Side-chain preferences of a nanobody against a CoA-binding domain-containing protein

An alanine near the end of a helix, with only a methyl group for a side chain, lay at the heart of the binding site on the target, a CoA-binding domain-containing protein. A nanobody directed at this site was edited in successive variants, each built on and compared with the best design so far, here called the working design. All structures and changes in binding came from computation, and none from experiment.

The target sequence was: MIERVVRGMRTVAVVGASASPDRPSHQVARYLLDRGVDVVAVNPNLDELFGRPAYPTLLALPGPVDVVDVFRRPEAVPTIAEQAVALGAGALWLQFGVISEEGARIAAEGGLDVVVDRCLKVEHALLR

The starting nanobody sequence was: QVQLVESGGGLVQAGGSLRLSCAASGFTFPILQMAWYRQAPGKEREWVAAINVKTGYIRYADSVKGRFTISRDNAKNTVYLQMNSLKPEDTAVYYCNVISISDADVFSRYWGQGTQVTVSA

Modelled complex:
Amino acid sequence: MIERVVRGMRTVAVVGASASPDRPSHQVARYLLDRGVDVVAVNPNLDELFGRPAYPTLLALPGPVDVVDVFRRPEAVPTIAEQAVALGAGALWLQFGVISEEGARIAAEGGLDVVVDRCLKVEHALLR
Amino acid sequence: QVQLVESGGGLVQAGGSLRLSCAASGFTFPILQMAWYRQAPGKEREWVAAINVKTGYIRYADSVKGRFTISRDNAKNTVYLQMNSLKPEDTAVYYCNVISISDADVFSRYWGQGTQVTVSA
């Protein structure tokens, strides 16, 4: 499953993206963008990231994405999962330490692939 | 009052076709997604197909890709599932599902009563 998600991802929404270079969400977003992935930042406190528009929520995106990559506290994950299902995402990816059984269940029941407690940058690098 | 009314189920031989309909009414908040789920006897309910209302983006479960087609009538808030090349494994109660969002950004899921599909060998 992980290999299929990583090899097939062309558009990734980074939920909790940050303008601060010392934040993991910034570093993963930069890494993916540098490798030709179409990265979309989702954070209500950003207007842009890396010269591209940022969006306040997943529901504001102009279209679906292949992966919803989550850097948020676990209690936020169920709502993000509902948004990902409604958007029509292919996968919900919960980064290191982001563990929500309810959120994972919502996404899986909505037909998404679910990855928990893994880093998308790490997994992408391992498959090069 | 929100209502989801499924129709179109029945008994069909393997290889046959059925078209399911779900009419949604009574929604005062935006509908975000309309979807079909199914539940076979003794199994958990599983997702089959979904359509995003805003963008028209469509997803299918792997088990039905190429055989089932989801579509929506924008004017009538009705979602359809065209089921072709039916197999005995497709035997289930099929449920319409709708996701909406309230003014307070609260997501709600709505379920129909279900319609039985039985595929005989």

That alanine, target A86, was met by binder L32 and Q33 from CDR1 and N52 from CDR2. Binder Y57 and R59, also in CDR2, lay against the adjoining loop at target G88, while F107 and R109 of CDR3 converged on target E82. Framework residues Y37 and W47 reached the end of another target helix, from E109 to G111.

The first variant, R59G, was predicted to be severely damaging. The binder's arginine had rested on target G88 and hydrogen-bonded to the backbone of G110, whereas the glycine variant could not be placed reliably on the target. Removing the side chain probably cost both interactions.

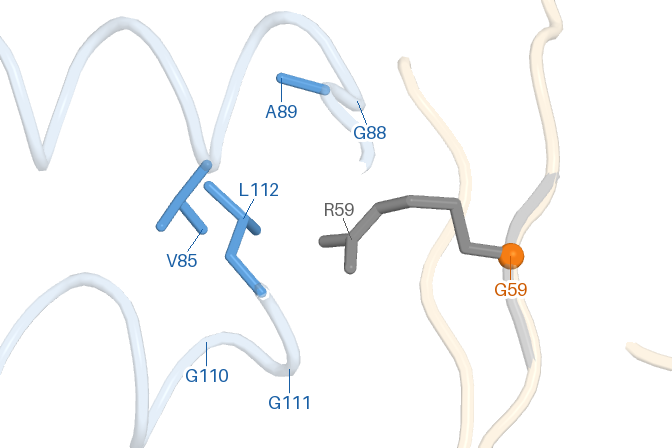
R59G is laid onto the earlier pose, with the old side chain gray, the new residue orange, and target residues, including G88 and G110, blue. The close-ups each come from a single predicted structure, whose polar contacts are dashed; the text follows the consensus of the predictions, so the two can differ.

With Q33R the modelled interface improved greatly, and this variant became the working design. Arginine kept the glutamine's packing against target V85 and A86 and added a hydrogen bond to the backbone of G110. Binder R59 gave up its own bond to G110 and gained contact with target A89. Helix ends often expose carbonyl oxygens, which plausibly suited a long, positively charged donor.

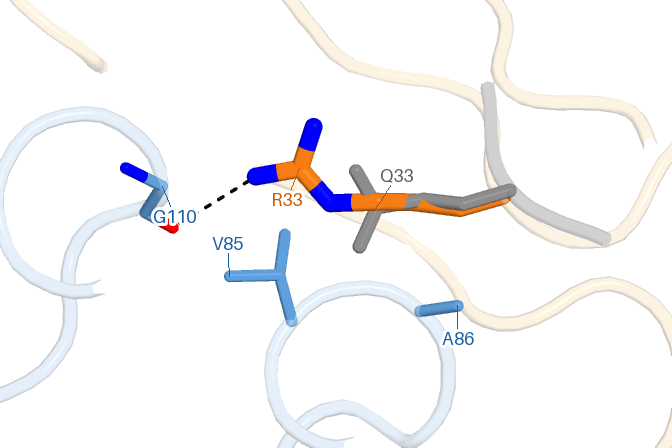
Q33R is shown with target V85, A86 and G110.

L32I was inferior by the score. Leucine had touched target L59 and A86, but isoleucine retained only A86. Binder F107 gained contact with that alanine, while binder R33 lost it and R59 left target A89. Branching nearer the backbone may have shortened the side chain's useful reach.

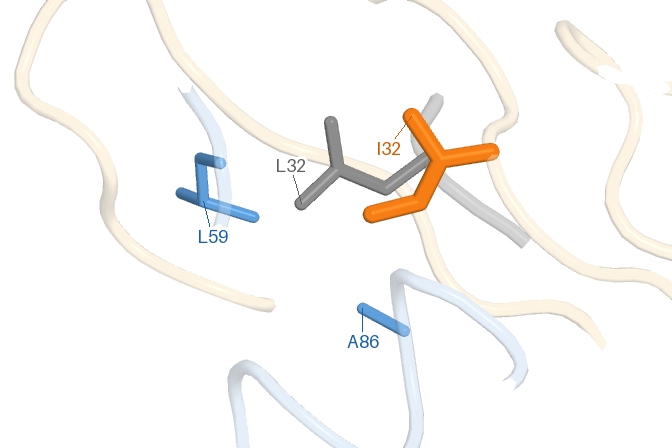
L32I appears beside target L59 and A86.

F107L was predicted to be tolerated, with about the same result as the working design, and was not kept. The ring had covered target L59, E82 and Q83, whereas leucine met E82 and A86. Binder T55 and I99 gained packing as R33 and R59 lost some, so the changes may have offset one another.

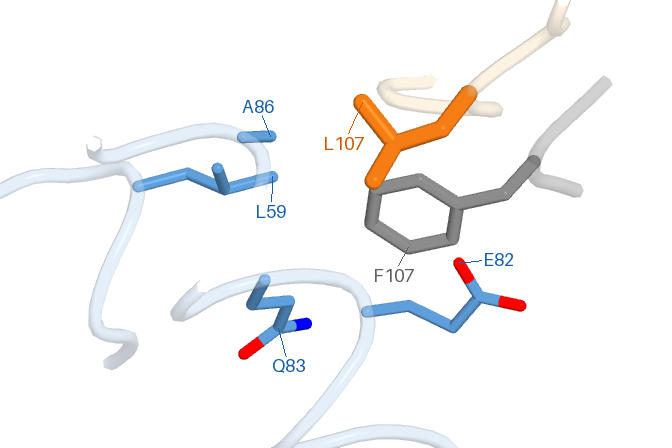
F107L is drawn with target L59, E82, Q83 and A86.

R33L was computed to be highly unfavorable. No dependable binding arrangement remained in place of the arginine's contacts with target V85, A86 and G110. Leucine offered nonpolar surface but no side-chain donor, which suggested that the bond to the G110 backbone mattered.

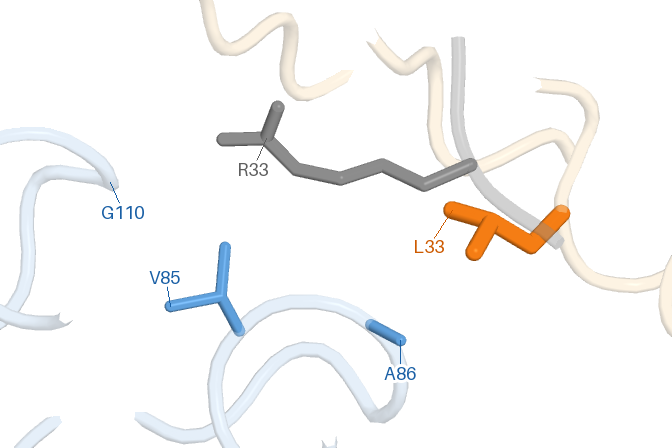
R33L is seen against target V85, A86 and G110.

The modelled interface deteriorated sharply with T55S. Threonine had only grazed target P62, yet the loss of its methyl group left the nanobody without a convincing placement. So slight a contact did not explain so large an effect.

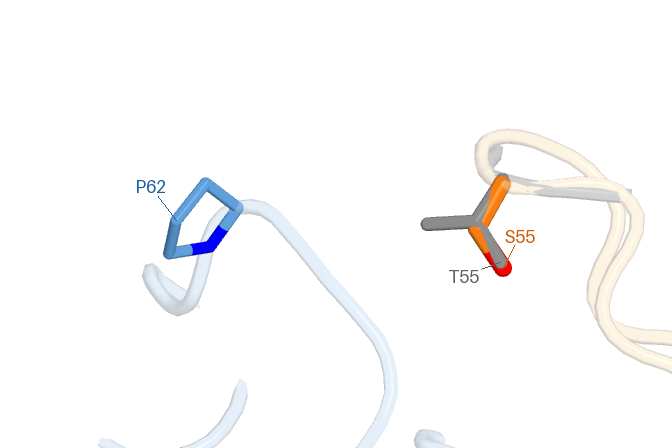
T55S is overlaid on the earlier pose next to target P62.

R33K was predicted to destabilize the complex strongly. Lysine preserved the charge, but no reliable model emerged to show it taking over the contacts with target V85, A86 and G110. Since glutamine and leucine were also far inferior, the position seemed to depend on arginine's reach and flat guanidinium group.

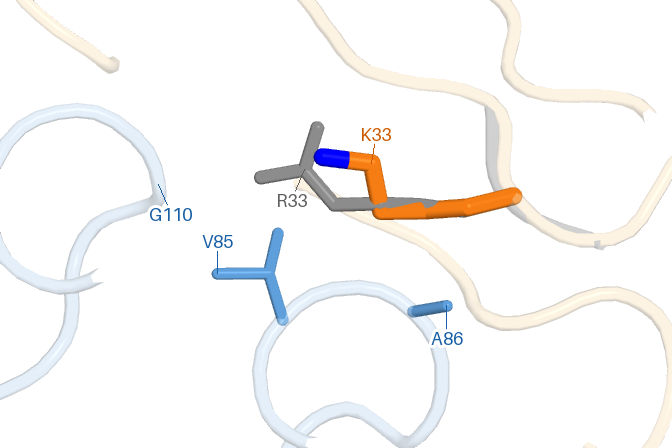
R33K is superimposed on the earlier pose with target V85, A86 and G110.

R59Y proved far inferior by the score. In the working design, this arginine lay along target G88 and A89 and bonded to the backbone of G111. With tyrosine the binding mode became uncertain, perhaps because a rigid, neutral ring could not follow the same path.

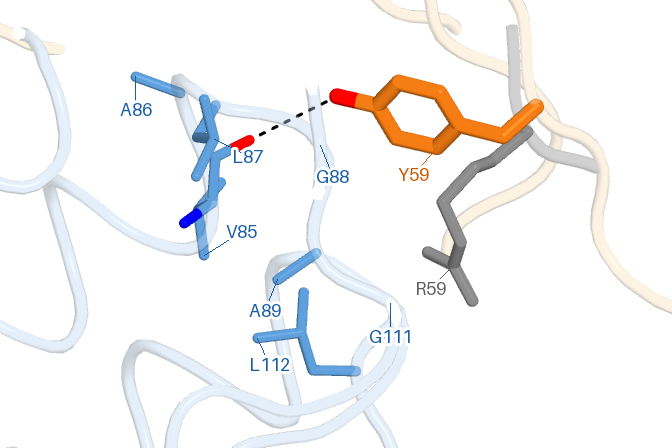
R59Y is shown among target residues including G88, A89 and G111.

R59K was computed to be roughly neutral, and arginine was retained. Lysine kept the hydrogen bond to target G111 and exchanged packing on G88 and A89 for packing and a backbone bond at G90. Unlike binder position 33, this position apparently accepted either long, flexible, positive side chain.

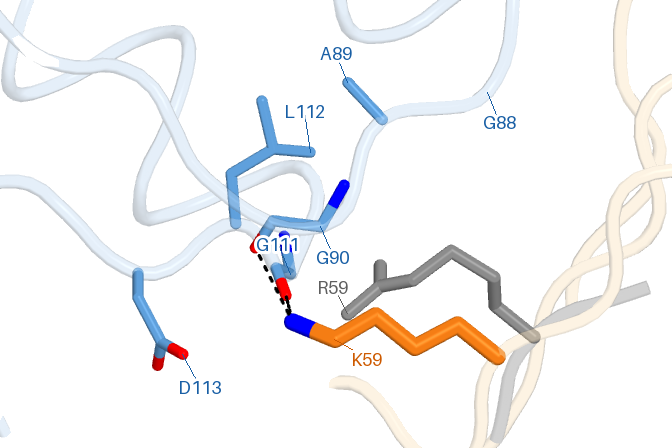
R59K is pictured with target G88, A89, G90 and G111.

The combination Y57F+R59N+I99E+F107N was predicted to be very damaging. Binder Y57 had contacted target P64, R59 had engaged G88, A89 and G111, I99 had brushed V85, and F107 had covered L59, E82 and Q83. The variant yielded no trustworthy complex. Shortening residue 59, placing an acid near target E82 or losing the ring at 107 could each have contributed, but no edit could be singled out.

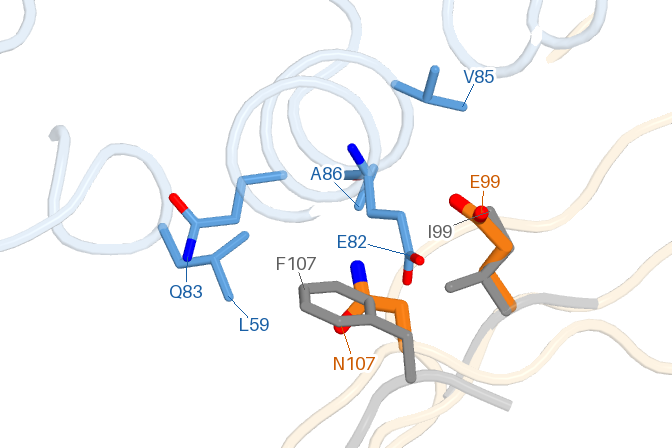
The I99E+F107N edits are laid onto the earlier pose near target L59, E82, Q83, V85 and A86.

T55F was predicted to be advantageous and was carried forward. Where threonine had scarcely reached target P62, phenylalanine spread across P62, G63, P64 and L87, and binder N52 also gained contact with L87. Prolines and leucine make good partners for an aromatic ring. A preference for nonpolar bulk here would also fit the earlier result with serine.

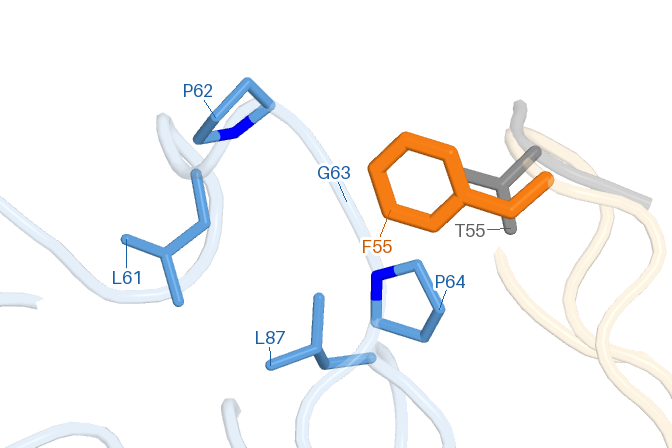
T55F is displayed with target P62, G63, P64 and L87.

N52E caused the modelled interface to deteriorate severely. Asparagine had hydrogen-bonded to the backbone of target A86 and L87 and rested against L87, while the glutamate variant had no well-defined placement. A longer, negatively charged side chain unable to donate hydrogen bonds was probably ill matched to the carbonyls at this helix end.

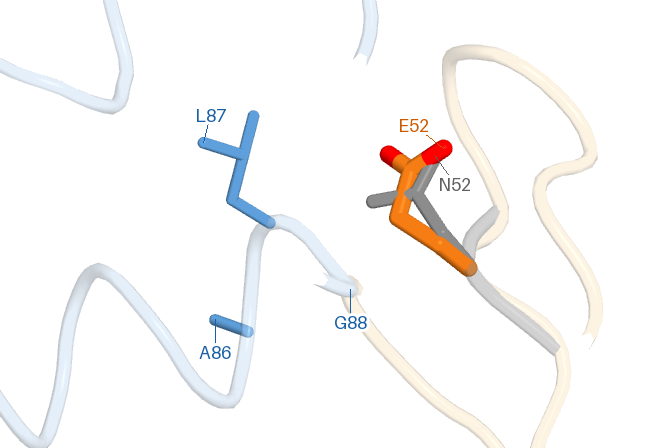
N52E is set onto the earlier pose beside target A86, L87 and G88.

R59I was computed to be strongly unfavorable. Arginine by then lay against target A89 and G90, and isoleucine gave no credible bound arrangement. Like glycine and tyrosine, it lacked the flexible reach and positive charge shared by arginine and lysine, which was the likely reason.

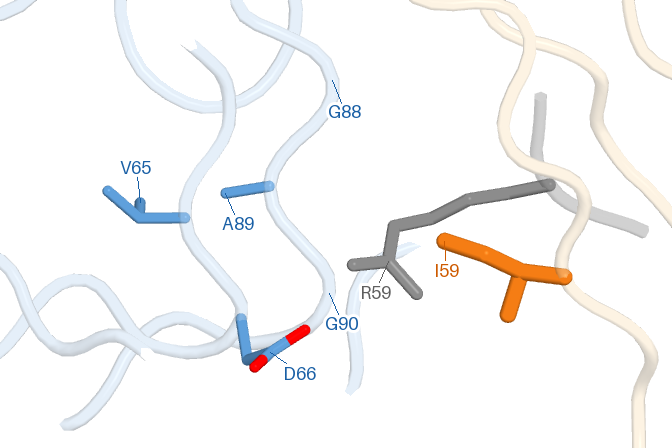
R59I appears with target G88, A89 and G90.

Y57S was superior by the score and entered the working design. Tyrosine had leaned on target P64 and G88, whereas serine only skimmed P64 and L87, so the contacts did not account for the gain. One possibility was that the smaller residue eased crowding beside binder F55, which also used P64.

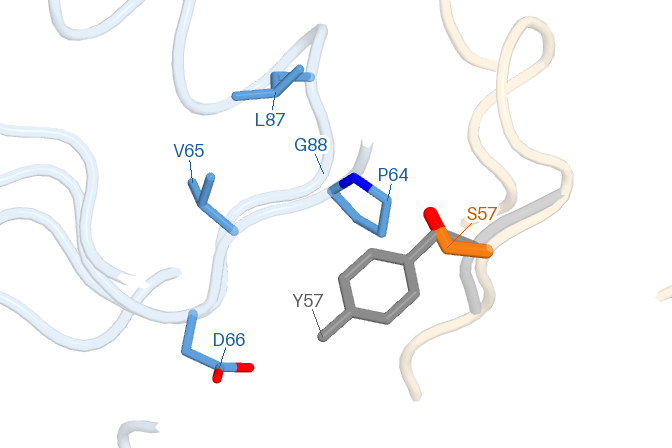
Y57S is drawn near target P64, L87 and G88.

F107W was predicted to destabilize the complex greatly. Tryptophan nevertheless preserved the packing on target E82 and Q83 and added a hydrogen bond to E82. Elsewhere, binder R59 lost its backbone bonds to target G88 and A89 and its packing on A89, while gaining a bond to G111. The larger ring may have shifted the nanobody, although the local contacts showed no clear defect.

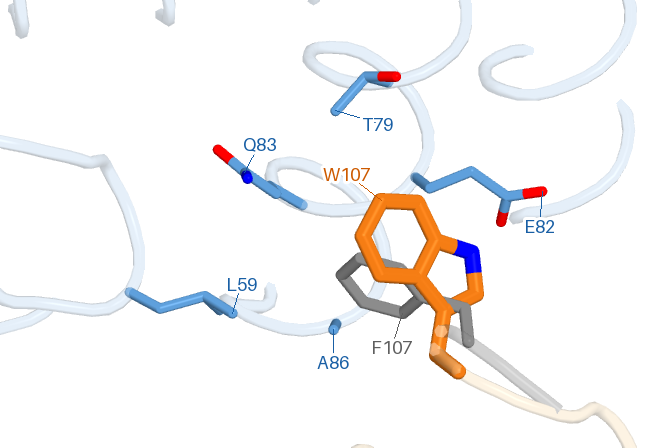
F107W is shown with target L59, T79, E82, Q83 and A86.

I58T+I99L+A104V+R109H was computed to be favorable, and all four edits were adopted. Binder L99 settled against target A86, where isoleucine had only lightly touched V85 and A86, and binder H109 replaced the salt bridge to target E82 with a hydrogen bond. Binder residues 58 and 104 had no persistent target contact before or after. Binder N52 lost its packing on target L87, and R59 traded backbone bonds at G88 and A89 for one at G111. That trade had also accompanied F107W, so it was unlikely to explain either outcome alone. The gain could not be assigned to any single edit.

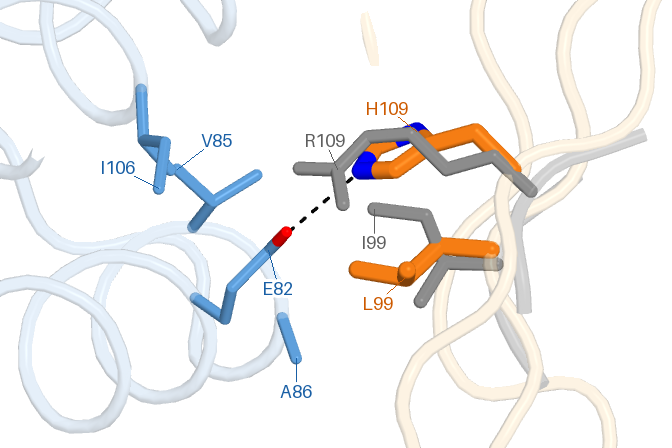
The I99L+R109H edits are seen with target E82, V85, A86 and I106.

This last variant was the best overall and, by the score, far superior to the starting nanobody. It carried Q33R+T55F+Y57S+I58T+I99L+A104V+R109H, and its interface was predicted with confidence.

Its sequence was: QVQLVESGGGLVQAGGSLRLSCAASGFTFPILRMAWYRQAPGKEREWVAAINVKFGSTRYADSVKGRFTISRDNAKNTVYLQMNSLKPEDTAVYYCNVLSISDVDVFSHYWGQGTQVTVSA

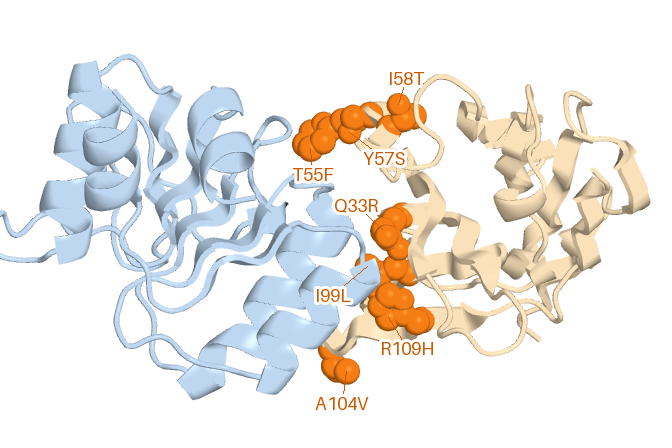
The whole final complex is shown with the target pale blue, the binder pale orange, and side chains that differ from the start as orange spheres.

Taken together, the predictions favored a binder that offered hydrogen-bond donors to the backbone around the target's helix ends. They called for arginine at binder position 33, reaching target G110, for arginine or lysine at 59, near G90 and G111, and for asparagine over glutamate at 52, beside A86 and L87. In the final model, binder Y37 also bonded to the backbone of target E109, K54 bonded to that of L59 and L61, and W47 covered G110 and G111, though none of these binder residues was varied.

Around these bonds, the predictions favored nonpolar side chains of fitting size: phenylalanine at binder position 55 over target P62 to P64, leucine at 32 against A86, and phenylalanine or leucine at 107 beside E82. Serine was preferred to tyrosine at 57 with F55 present, while binder L99 and H109 were supported only as part of a group. The choices predicted to be worth avoiding were glutamine, leucine or lysine at 33, glycine, tyrosine or isoleucine at 59, glutamate at 52, serine at 55, isoleucine at 32 and tryptophan at 107.